The target is acylphosphatase from Roseibium sp., possibly a single domain of a longer protein: MSEITTVHVVVEGRVQGVGYRGWCADAAVERRLSGWVRNLKSGAVEAIFSGPSDTVSDMLEHLWRGPAFARVRAVKPTPSDKVLTGEFEIRESA
The starting binder is a nanobody, numbered, like the target, straight along the chain: QVQLVESGGGSVQAGGSLRLSCAASGSDFTILAGGWYRQAPGKQRELVAAIFEDGFILYADFVKGRFTISRDNAKNTVYLQMNSLKPEDTAVYYCKAYVQPLENPYDIDTYWGQGTQVTVSS

Backbone model:
């Protein structure tokens, strides 16, 4: 059984106003990941994912696709020592 | 199209080292994520390590500091340095690349190598 891996990520590009947060949450729920996603004032999308390392790795790849009309320019992950549980959430913009 | 060629596999005694290489050839592209997976007989293919476009790295728990993944963007090559090898590491190792073509950046796709055998004897 894989230990829980948590990764914080910032996604840059044309990623707000194109349904990215909803698309991201749906993908995370499908993968049974915990965490959250939100918009940032910079125009980026911020997320955190907790789950098995192979599942988190797959999610990080998937973030490059985005929904229709999204234009992902960068996916910037960093490690986190937090362990998140429960349902994946869409959080208020920051 | 992109082709992945693995090399560096072989047989070693427990405690030994091997360095795997995965060279990507083809049209101009960016490797968004590179990775190594392994599959032992009777088991499912499992992640060993992944390295992302900005250099972020994930390792499977069983690696425990023994392996190091790296990439050379100029050569479109991903490496896996495997140290302190154990008989449990015996498997076929597959390179994976998640690739964005430069001329068709929306045509992102996954490519797999043919696999290279790693055998660690006690």
């Amino acid at each position: 059984m894989s230990e829980i891996t948590t990764v914080h990520v910032v996604v840059e590009g044309r990623v707000q106003g194109v349904g990215y947060r909803g698309w991201c949450a749906d993908a995370a729920v499908e993968r049974r990941l915990s965490g959250w996603v939100r918009n940032l004032k910079s125009g980026a999308v911020e997320a955190i994912f907790s789950g098995p390392s192979d599942t988190v790795s797959d999610m990080l790849e998937h973030l490059w696709r985005g929904p229709a009309f999204a234009r992902v320019r960068a996916v910037k992950p960093t490690p986190s020592d937090k362990v998140l549980t429960g349902e994946f959430e869409i959080r208020e913009s920051a | 199209q992109v082709q992945l060629v693995e090399s560096g596999g072989g047989s070693v005694q427990a405690g030994g080292s091997l360095r795997l290489s995965c060279a990507a050839s083809g049209s101009d592209f960016t490797i968004l994520a590179g990775g190594w997976y392994r599959q032992a007989p009777g088991k499912q293919r499992e992640l060993v390590a992944a390295i992302f476009e900005d250099g972020f790295i994930l390792y499977a728990d069983f690696v425990k500091g023994r392996f190091t993944i790296s990439r050379d963007n100029a050569k479109n090559t991903v490496y896996l340095q495997m140290n302190s090898l154990k008989p449990e590491d015996t498997a076929v190792y597959y390179c994976k690349a998640y690739v964005q073509p430069l001329e068709n950046p929306y045509d992102i796709d996954t490519y797999w190598g043919q696999g290279t055998q790693v055998t660690v004897s006690s």
Structures and outcomes alike are computed: a structure prediction model judged each interface, and nothing was measured in the lab.

Q: Trial 1 makes one mutation in the starting design, phenylalanine 56 to tyrosine, in the binder's CDR2. What does a single added hydroxyl do here?

A: Predicted affinity decreases sharply, and the starting design remains the best design so far. The binder's Phe56 packs against the target's Val7, Leu60, Pro77, Thr78 and Pro79, a mostly greasy patch. With Tyr56 the model no longer settles on a dependable placement, so there are no new contacts to read. A likely reason is that the polar hydroxyl sits poorly among these apolar side chains.

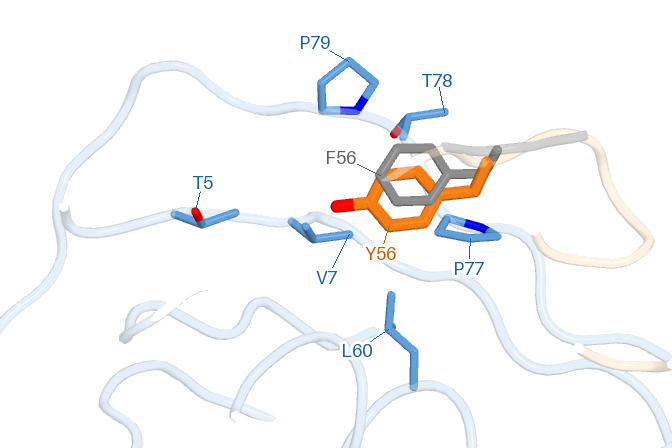
Phenylalanine 56 to tyrosine, with the old side chain gray, the new one orange and the target's Thr5, Val7, Leu60, Pro77, Thr78 and Pro79 blue; the variant is laid onto the earlier design's pose. Dashes in these pictures mark polar contacts in a single prediction; the discussion ignores those that don't recur across predictions.

Q: Trial 2 pairs two mutations: phenylalanine 52 to leucine in CDR2 and isoleucine 108 to tryptophan in CDR3. Can one site shrink while another grows?

A: The pair comes out far behind in the prediction and is dropped. Before the change, the binder's Phe52 packs on the target's Ser57 and Leu60, while Ile108 packs on Trp64 and its backbone hydrogen-bonds to Arg65. Afterwards neither new side chain has a trustworthy position. Both replacements are hydrophobic, so lost greasiness is not the obvious culprit; a change in size and shape at either site may be. The trial cannot say which mutation does the harm.

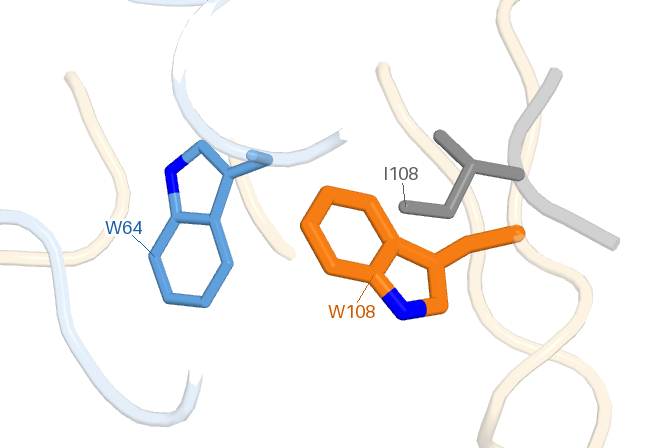
Isoleucine 108 to tryptophan beside the target's Trp64, with the variant laid onto the earlier design's pose.

Q: In trial 3, both CDR2 phenylalanines change: phenylalanine 52 to glutamine and phenylalanine 56 to glutamine. How does the site take two polar amides?

A: Badly: predicted binding is greatly reduced, and the starting design still leads. Phe52 had been resting on the target's Ser57 and Leu60, and Phe56 on Val7, Leu60, Pro77, Thr78 and Pro79. The model finds no reliable placement for either glutamine. Swapping two aromatic rings for polar chains probably gives up much of the hydrophobic packing, though the two sites are not separated here.

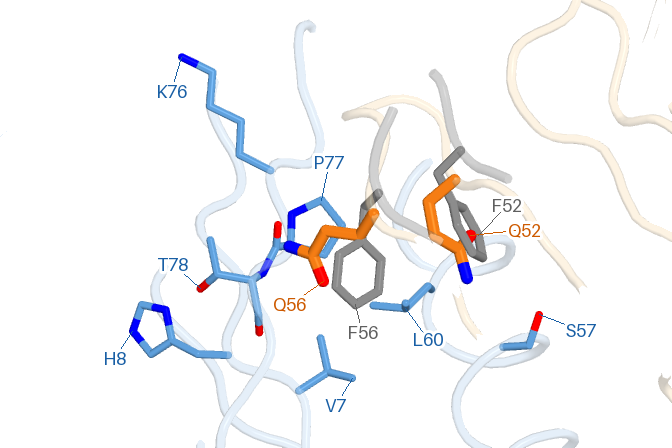
Phenylalanine 52 to glutamine and phenylalanine 56 to glutamine, laid onto the earlier design's pose, with the target's Val7, His8, Ser57, Leu60, Lys76, Pro77 and Thr78.

Q: Trial 4 turns to CDR3, with tyrosine 98 to leucine. This removes a ring and a hydroxyl that can hydrogen-bond. Is that a loss?

A: No, predicted affinity increases, and the mutation is carried forward in the best design so far. The binder's Tyr98 had packed on the target's Glu61, hydrogen-bonded to that residue's backbone, and hydrogen-bonded to Arg65. Leu98 gives up those bonds but packs on both Glu61 and Trp64. Elsewhere the binder's Glu53 gains packing on Trp64, while Tyr106 loses its hydrogen bond to Arg71. The gain plausibly comes from placing a greasy side chain against the large aromatic Trp64.

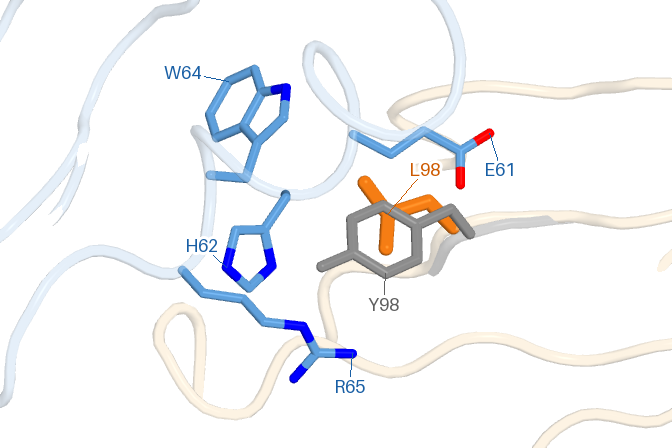
Tyrosine 98 to leucine, with the target's Glu61, His62, Trp64 and Arg65.

Q: Trial 5 is alanine 33 to arginine, in CDR1. The neighbor on the target is the negatively charged Glu61. Does a positive charge pay off?

A: It is expected to hurt, and by a wide margin, so alanine stays. Ala33 packs on Glu61 as a small side chain; with Arg33 the model offers no pose worth trusting. Opposite charges ought to attract, so the likelier trouble is bulk: arginine is far larger than alanine. The binder's Lys96 also already forms a salt bridge with Glu61.

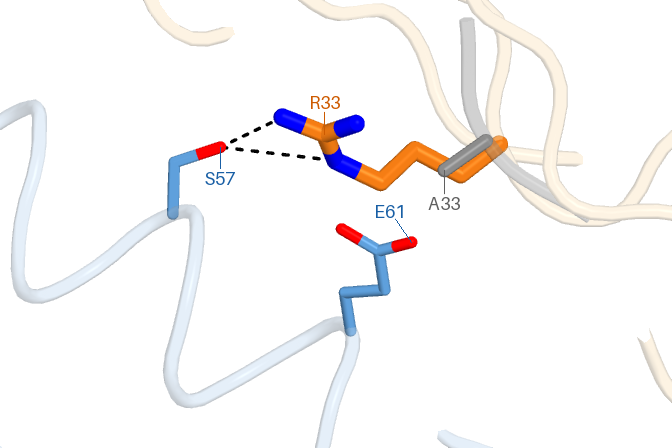
Alanine 33 to arginine, with the target's Ser57 and Glu61.

Q: Trial 6 brings back phenylalanine 56 to tyrosine, now on the design carrying Leu98, together with tyrosine 59 to arginine. Both positions are in CDR2. Does the new background change the answer?

A: Predicted binding is reduced, plainly though not drastically, and neither mutation is kept. This time Tyr56 is placed clearly and touches the same target residues as Phe56 did: Val7, Leu60, Pro77, Thr78 and Pro79. Position 59 only grazes Ser53 before and after, and the binder's Leu58 gains packing on Val56. The contacts therefore do not explain the drop. A hydroxyl in a greasy setting remains a reasonable suspicion, but Arg59 may share the blame.

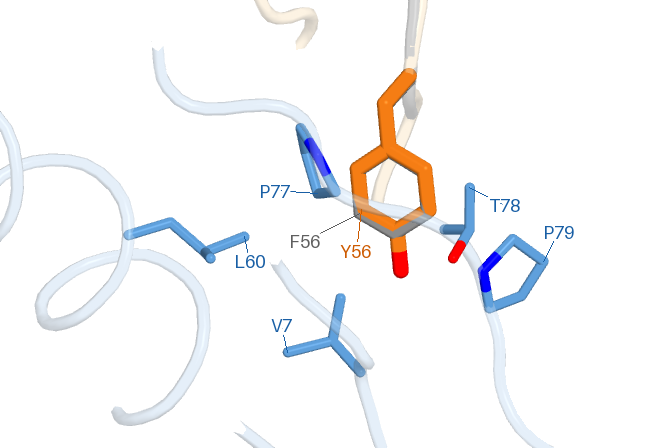
Phenylalanine 56 to tyrosine, with the target's Val7, Leu60, Pro77, Thr78 and Pro79.

Q: Trial 7 enlarges two side chains at once: alanine 33 to isoleucine in CDR1 and phenylalanine 56 to tryptophan in CDR2. Is more hydrophobic surface better?

A: Not in this prediction, where the double mutant falls far behind the best design so far. Ile33 still packs on the target's Glu61. Trp56 keeps Val7, Leu60, Pro77 and Pro79 but loses Thr78. Around them, Phe52 loses Ser57 and Glu53 loses Trp64, while Leu58 picks up Ser53. The added bulk may be pushing neighbors out of place, though which of the two is responsible stays open.

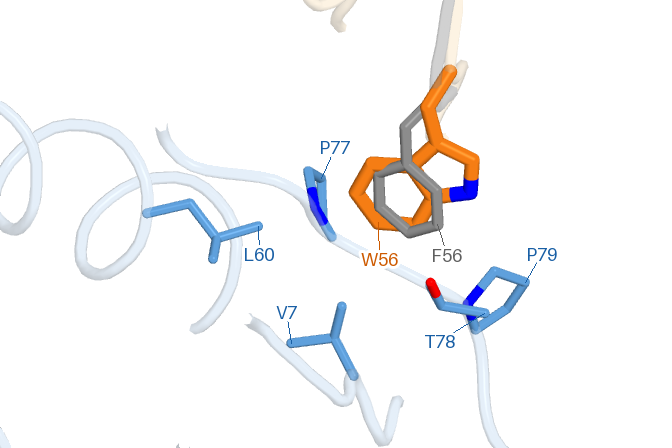
Phenylalanine 56 to tryptophan, with the target's Val7, Leu60, Pro77, Thr78 and Pro79.

Q: Trial 8 isolates one CDR2 position with phenylalanine 52 to aspartate. What happens when a charge replaces the ring?

A: Predicted affinity drops steeply, and Phe52 is retained. The ring packs on the target's Ser57 and Leu60; for Asp52 the model gives no settled position. As a single mutation, this one points directly at position 52. A negative charge is probably a poor partner for Leu60, and the target's acidic Glu61 lies close by in sequence.

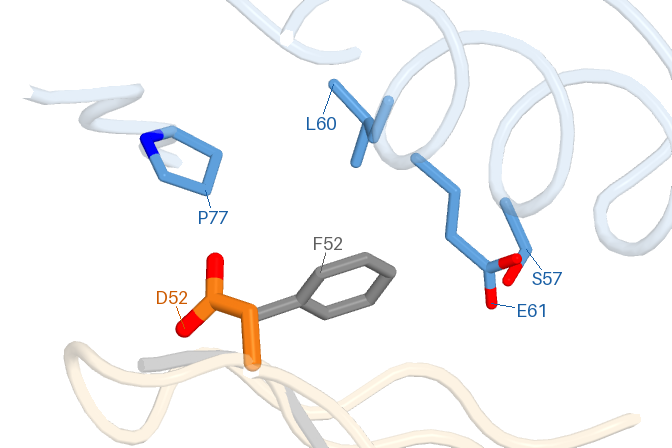
Phenylalanine 52 to aspartate, laid onto the earlier design's pose, with the target's Ser57, Leu60, Glu61 and Pro77.

Q: Trial 9 combines aspartate 54 to asparagine in CDR2 with aspartate 107 to alanine in CDR3. Two negative charges disappear. Better or worse?

A: The pair comes out ahead in the prediction, and both mutations join Leu98 in the best design so far. Asp54 had only brushed the target's Val75 and Lys76. Asn54 packs on Pro77, and its side chain hydrogen-bonds to that residue's backbone. Phe52 also gains packing on Pro77, while Glu53 lets go of Trp64. Position 107 has no steady target contact either way. The new contacts at Asn54 may be what helps, but with two mutations the credit cannot be assigned.

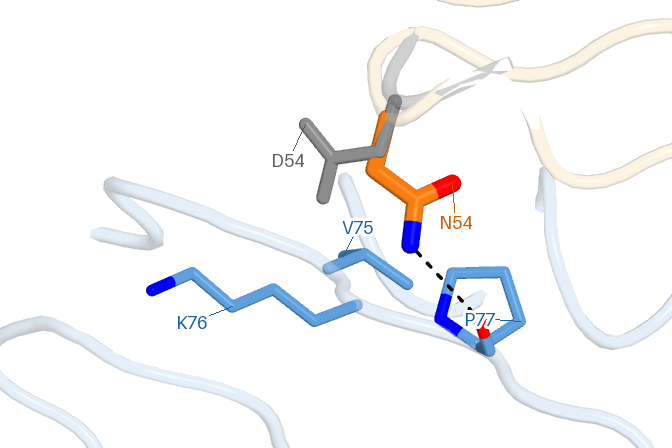
Aspartate 54 to asparagine, with the target's Val75, Lys76 and Pro77.

Q: Trial 10 mutates two positions that have already changed: asparagine 54 to threonine and leucine 98 to arginine. Could a hydrogen bond and a salt bridge both be had?

A: Both do appear in the model, yet predicted affinity decreases heavily and the pair is rejected. Thr54 keeps the side-chain hydrogen bond to the backbone of the target's Pro77 and packs on Pro77 and Lys76. Arg98 forms a salt bridge with Glu61 and still packs on Trp64. Asp61 gains a hydrogen bond to the backbone of Ser2, and Tyr106 packs on Arg73. Against that, Ala33 loses Glu61, Leu47 loses Asp54 and Phe52 loses Ser57. Perhaps the bulky, charged arginine disturbs its greasy surroundings, but the two mutations are not separated.

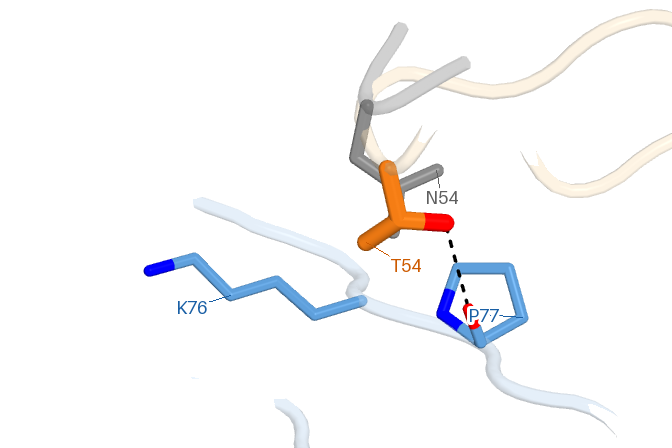
Asparagine 54 to threonine, with the target's Lys76 and Pro77.

Q: Trial 11 joins leucine 32 to tyrosine in CDR1 with asparagine 54 to serine in CDR2. Does a larger aromatic near the target's Trp64 help?

A: This pair is expected to hurt badly, so Leu32 and Asn54 remain. Tyr32 packs on Trp64, as leucine did, and adds Val75, with a side-chain hydrogen bond to that residue's backbone. Ser54 keeps the bond to the backbone of Pro77 but loses the packing. Tyr59 gains a backbone hydrogen bond to Ser53, and Tyr106 reaches Val72 and Arg73. Meanwhile Ala33 loses Glu61, Phe52 loses Ser57 and Leu98 loses Trp64. The larger Tyr32 may have shifted the binder, trading established packing for new contacts.

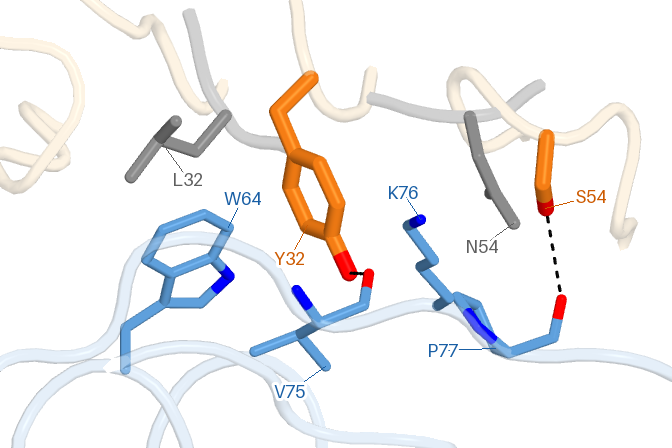
Leucine 32 to tyrosine and asparagine 54 to serine, with the target's Trp64, Val75, Lys76 and Pro77.

Q: Trial 12 has two CDR3 mutations, proline 101 to serine and aspartate 109 to asparagine. How much do they matter?

A: Hardly at all: predicted binding is essentially unchanged, and the best design so far stands. Position 101 has no lasting contact with the target in either form, and position 109 merely skims Arg65 before and after. Leu47 gains packing on Ser53, without visible benefit. Side chains with so little contact probably have little to contribute.

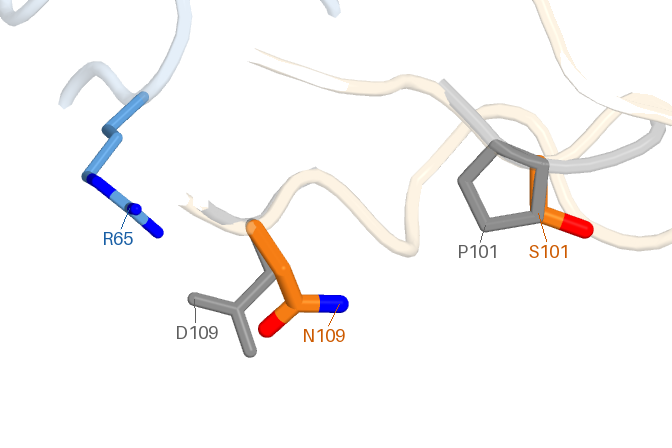
Proline 101 to serine and aspartate 109 to asparagine, with the target's Arg65.

Q: Trial 13 keeps aspartate 109 to asparagine but partners it with aspartate 28 to glycine, in CDR1. Any different?

A: The prediction comes out level again, and neither mutation is adopted. Residue 28 does not touch the target steadily as aspartate or as glycine. Asn109 loses the faint contact with Arg65, and Leu47 again picks up Ser53. The small change at Arg65 seems not to matter much.

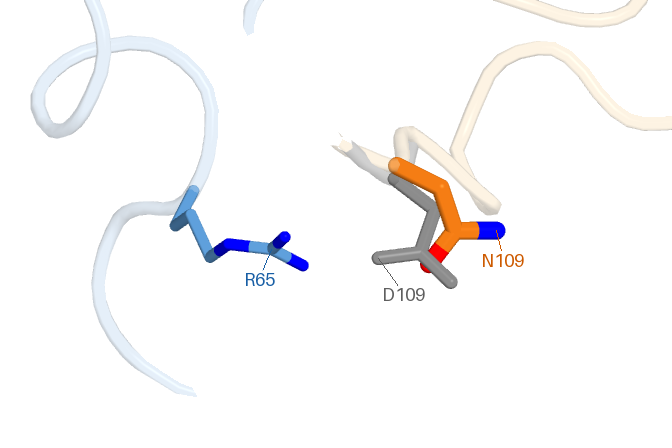
Aspartate 109 to asparagine, with the target's Arg65.

Q: Trial 14 is a single CDR2 mutation, leucine 58 to phenylalanine. Leu58 packs only on the target's Ser57. Is there room for a ring?

A: Predicted affinity falls a long way, even though the new side chain makes many more contacts. Phe58 packs on Thr5, Val7, Ser53, Val56, Ser57 and Leu60. The binder's Phe52, however, loses Ser57 and Pro77 and turns up against Glu61 instead. A plausible reading is that the larger ring crowds out Phe52, so a gain at one position costs another. Leucine stays.

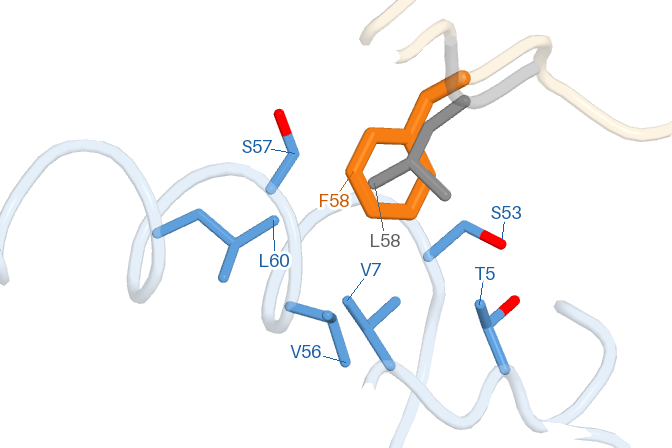
Leucine 58 to phenylalanine, with the target's Thr5, Val7, Ser53, Val56, Ser57 and Leu60.

Q: Trial 15 tests glutamate 103 to leucine with aspartate 109 to asparagine, both in CDR3. Does removing two negative charges show up?

A: There is no meaningful shift in predicted binding, and the best design so far is kept. Residue 103 stays clear of steady target contact, and Asn109 loses its light touch on Arg65. The backbone hydrogen bond from Ile108 to Arg65 also disappears, yet the outcome holds, so that bond alone does not seem decisive.

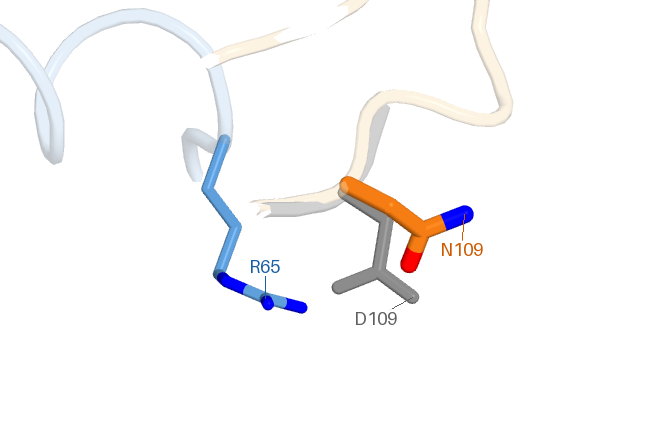
Aspartate 109 to asparagine, with the target's Arg65.

Q: Trial 16 is leucine 102 to isoleucine, a subtle reshaping within CDR3. Does it register?

A: It makes about no difference to predicted affinity, and leucine remains. Neither side chain has a steady contact with the target, and the two are alike in size and greasiness. That fits a flat result.

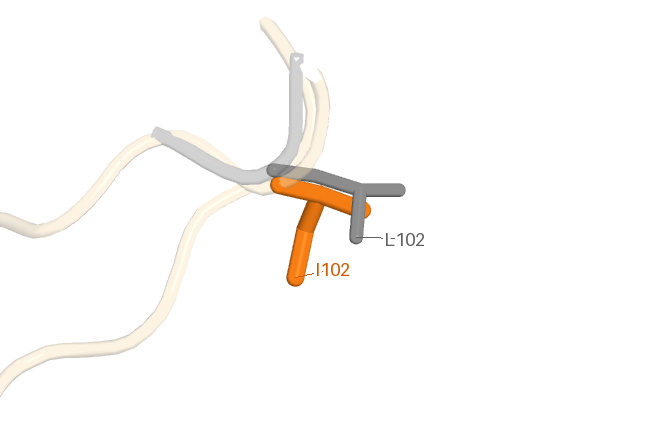
Leucine 102 to isoleucine, with no target residue close enough to be drawn.

Q: Trial 17 combines alanine 33 to aspartate in CDR1 with tyrosine 59 to histidine in CDR2. What does a negative charge do beside the target's Glu61?

A: Predicted binding is severely reduced, and both mutations are discarded. Where Ala33 packed on Glu61, Asp33 only grazes Glu61 and Trp64. His59 loses the slight contact with Ser53, and Phe56 no longer packs on Leu60. Repulsion between two negative charges, Asp33 and Glu61, is a sensible explanation, although His59 may contribute.

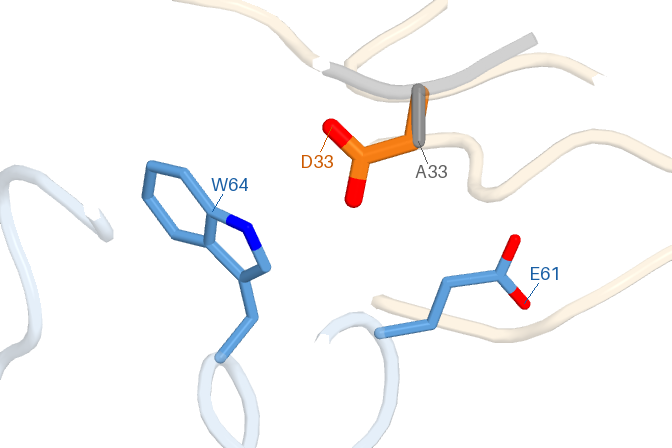
Alanine 33 to aspartate, with the target's Glu61 and Trp64.

Q: Trial 18 makes two neighboring CDR1 mutations, leucine 32 to tyrosine and alanine 33 to isoleucine. Do they work better as a pair?

A: The pair comes out behind in the prediction, clearly but not by the largest margin, and is not kept. Tyr32 still packs on the target's Trp64, but Ile33 scarcely meets Glu61. Phe52 loses Ser57, Phe56 loses Leu60, and Ile108 loses its backbone hydrogen bond to Arg65. Extra bulk in CDR1 may be loosening the CDR2 packing, with the share of each mutation unknown.

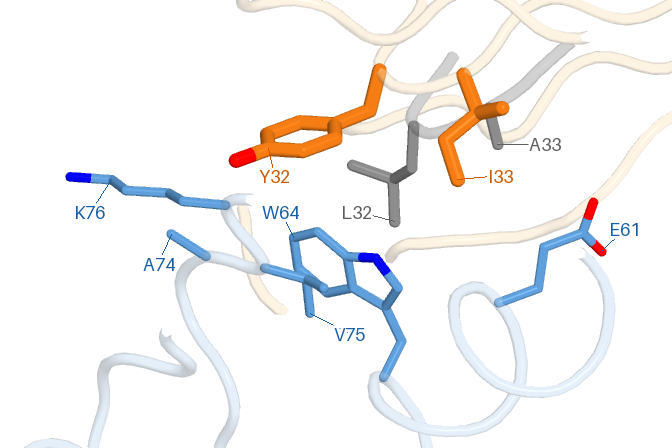
Leucine 32 to tyrosine and alanine 33 to isoleucine, with the target's Glu61, Trp64, Ala74, Val75 and Lys76.

The best design overall is the one from trial 9, with tyrosine 98 to leucine, aspartate 54 to asparagine and aspartate 107 to alanine; its predicted affinity is far above the start's: QVQLVESGGGSVQAGGSLRLSCAASGSDFTILAGGWYRQAPGKQRELVAAIFENGFILYADFVKGRFTISRDNAKNTVYLQMNSLKPEDTAVYYCKALVQPLENPYAIDTYWGQGTQVTVSS

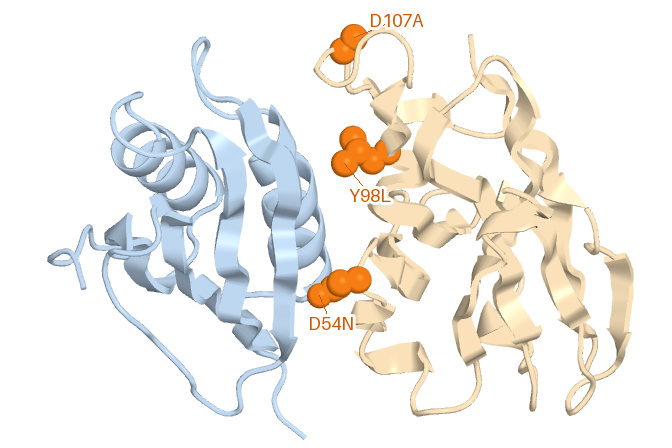
The whole final complex, with the target pale blue, the binder pale orange and the side chains that differ from the start shown as orange spheres.

What does this target want from a binder? The predictions favor a compact, greasy CDR2 with phenylalanine at 52 and 56. Aspartate alone at 52 and tyrosine alone at 56 each do great harm, and every other change at these sites, always made with a partner, also loses. Leucine suits position 58, where a phenylalanine makes more contacts yet fares much worse.

Near the target's Glu61 and Trp64, the predictions favor a small alanine at 33 and a leucine at 98. Arginine alone is harmful at 33, and the larger or charged alternatives there lose in combinations. Leucine 98 is the one gain isolated to a single mutation; arginine there loses, though alongside another change. Leucine 32 is best left alone, with the caution that tyrosine was only tried in pairs. Lysine 96, which forms a salt bridge with Glu61, was never varied.

Asparagine 54, with its hydrogen bond to the backbone of Pro77, belongs to a winning pair, so its own share is unproven. Positions 28, 101, 102, 103 and 109 look tolerant and offer little to gain. Above all, avoid judging a mutation by its new contacts alone: added bulk, charge or hydrogen bonds repeatedly come with lost packing elsewhere.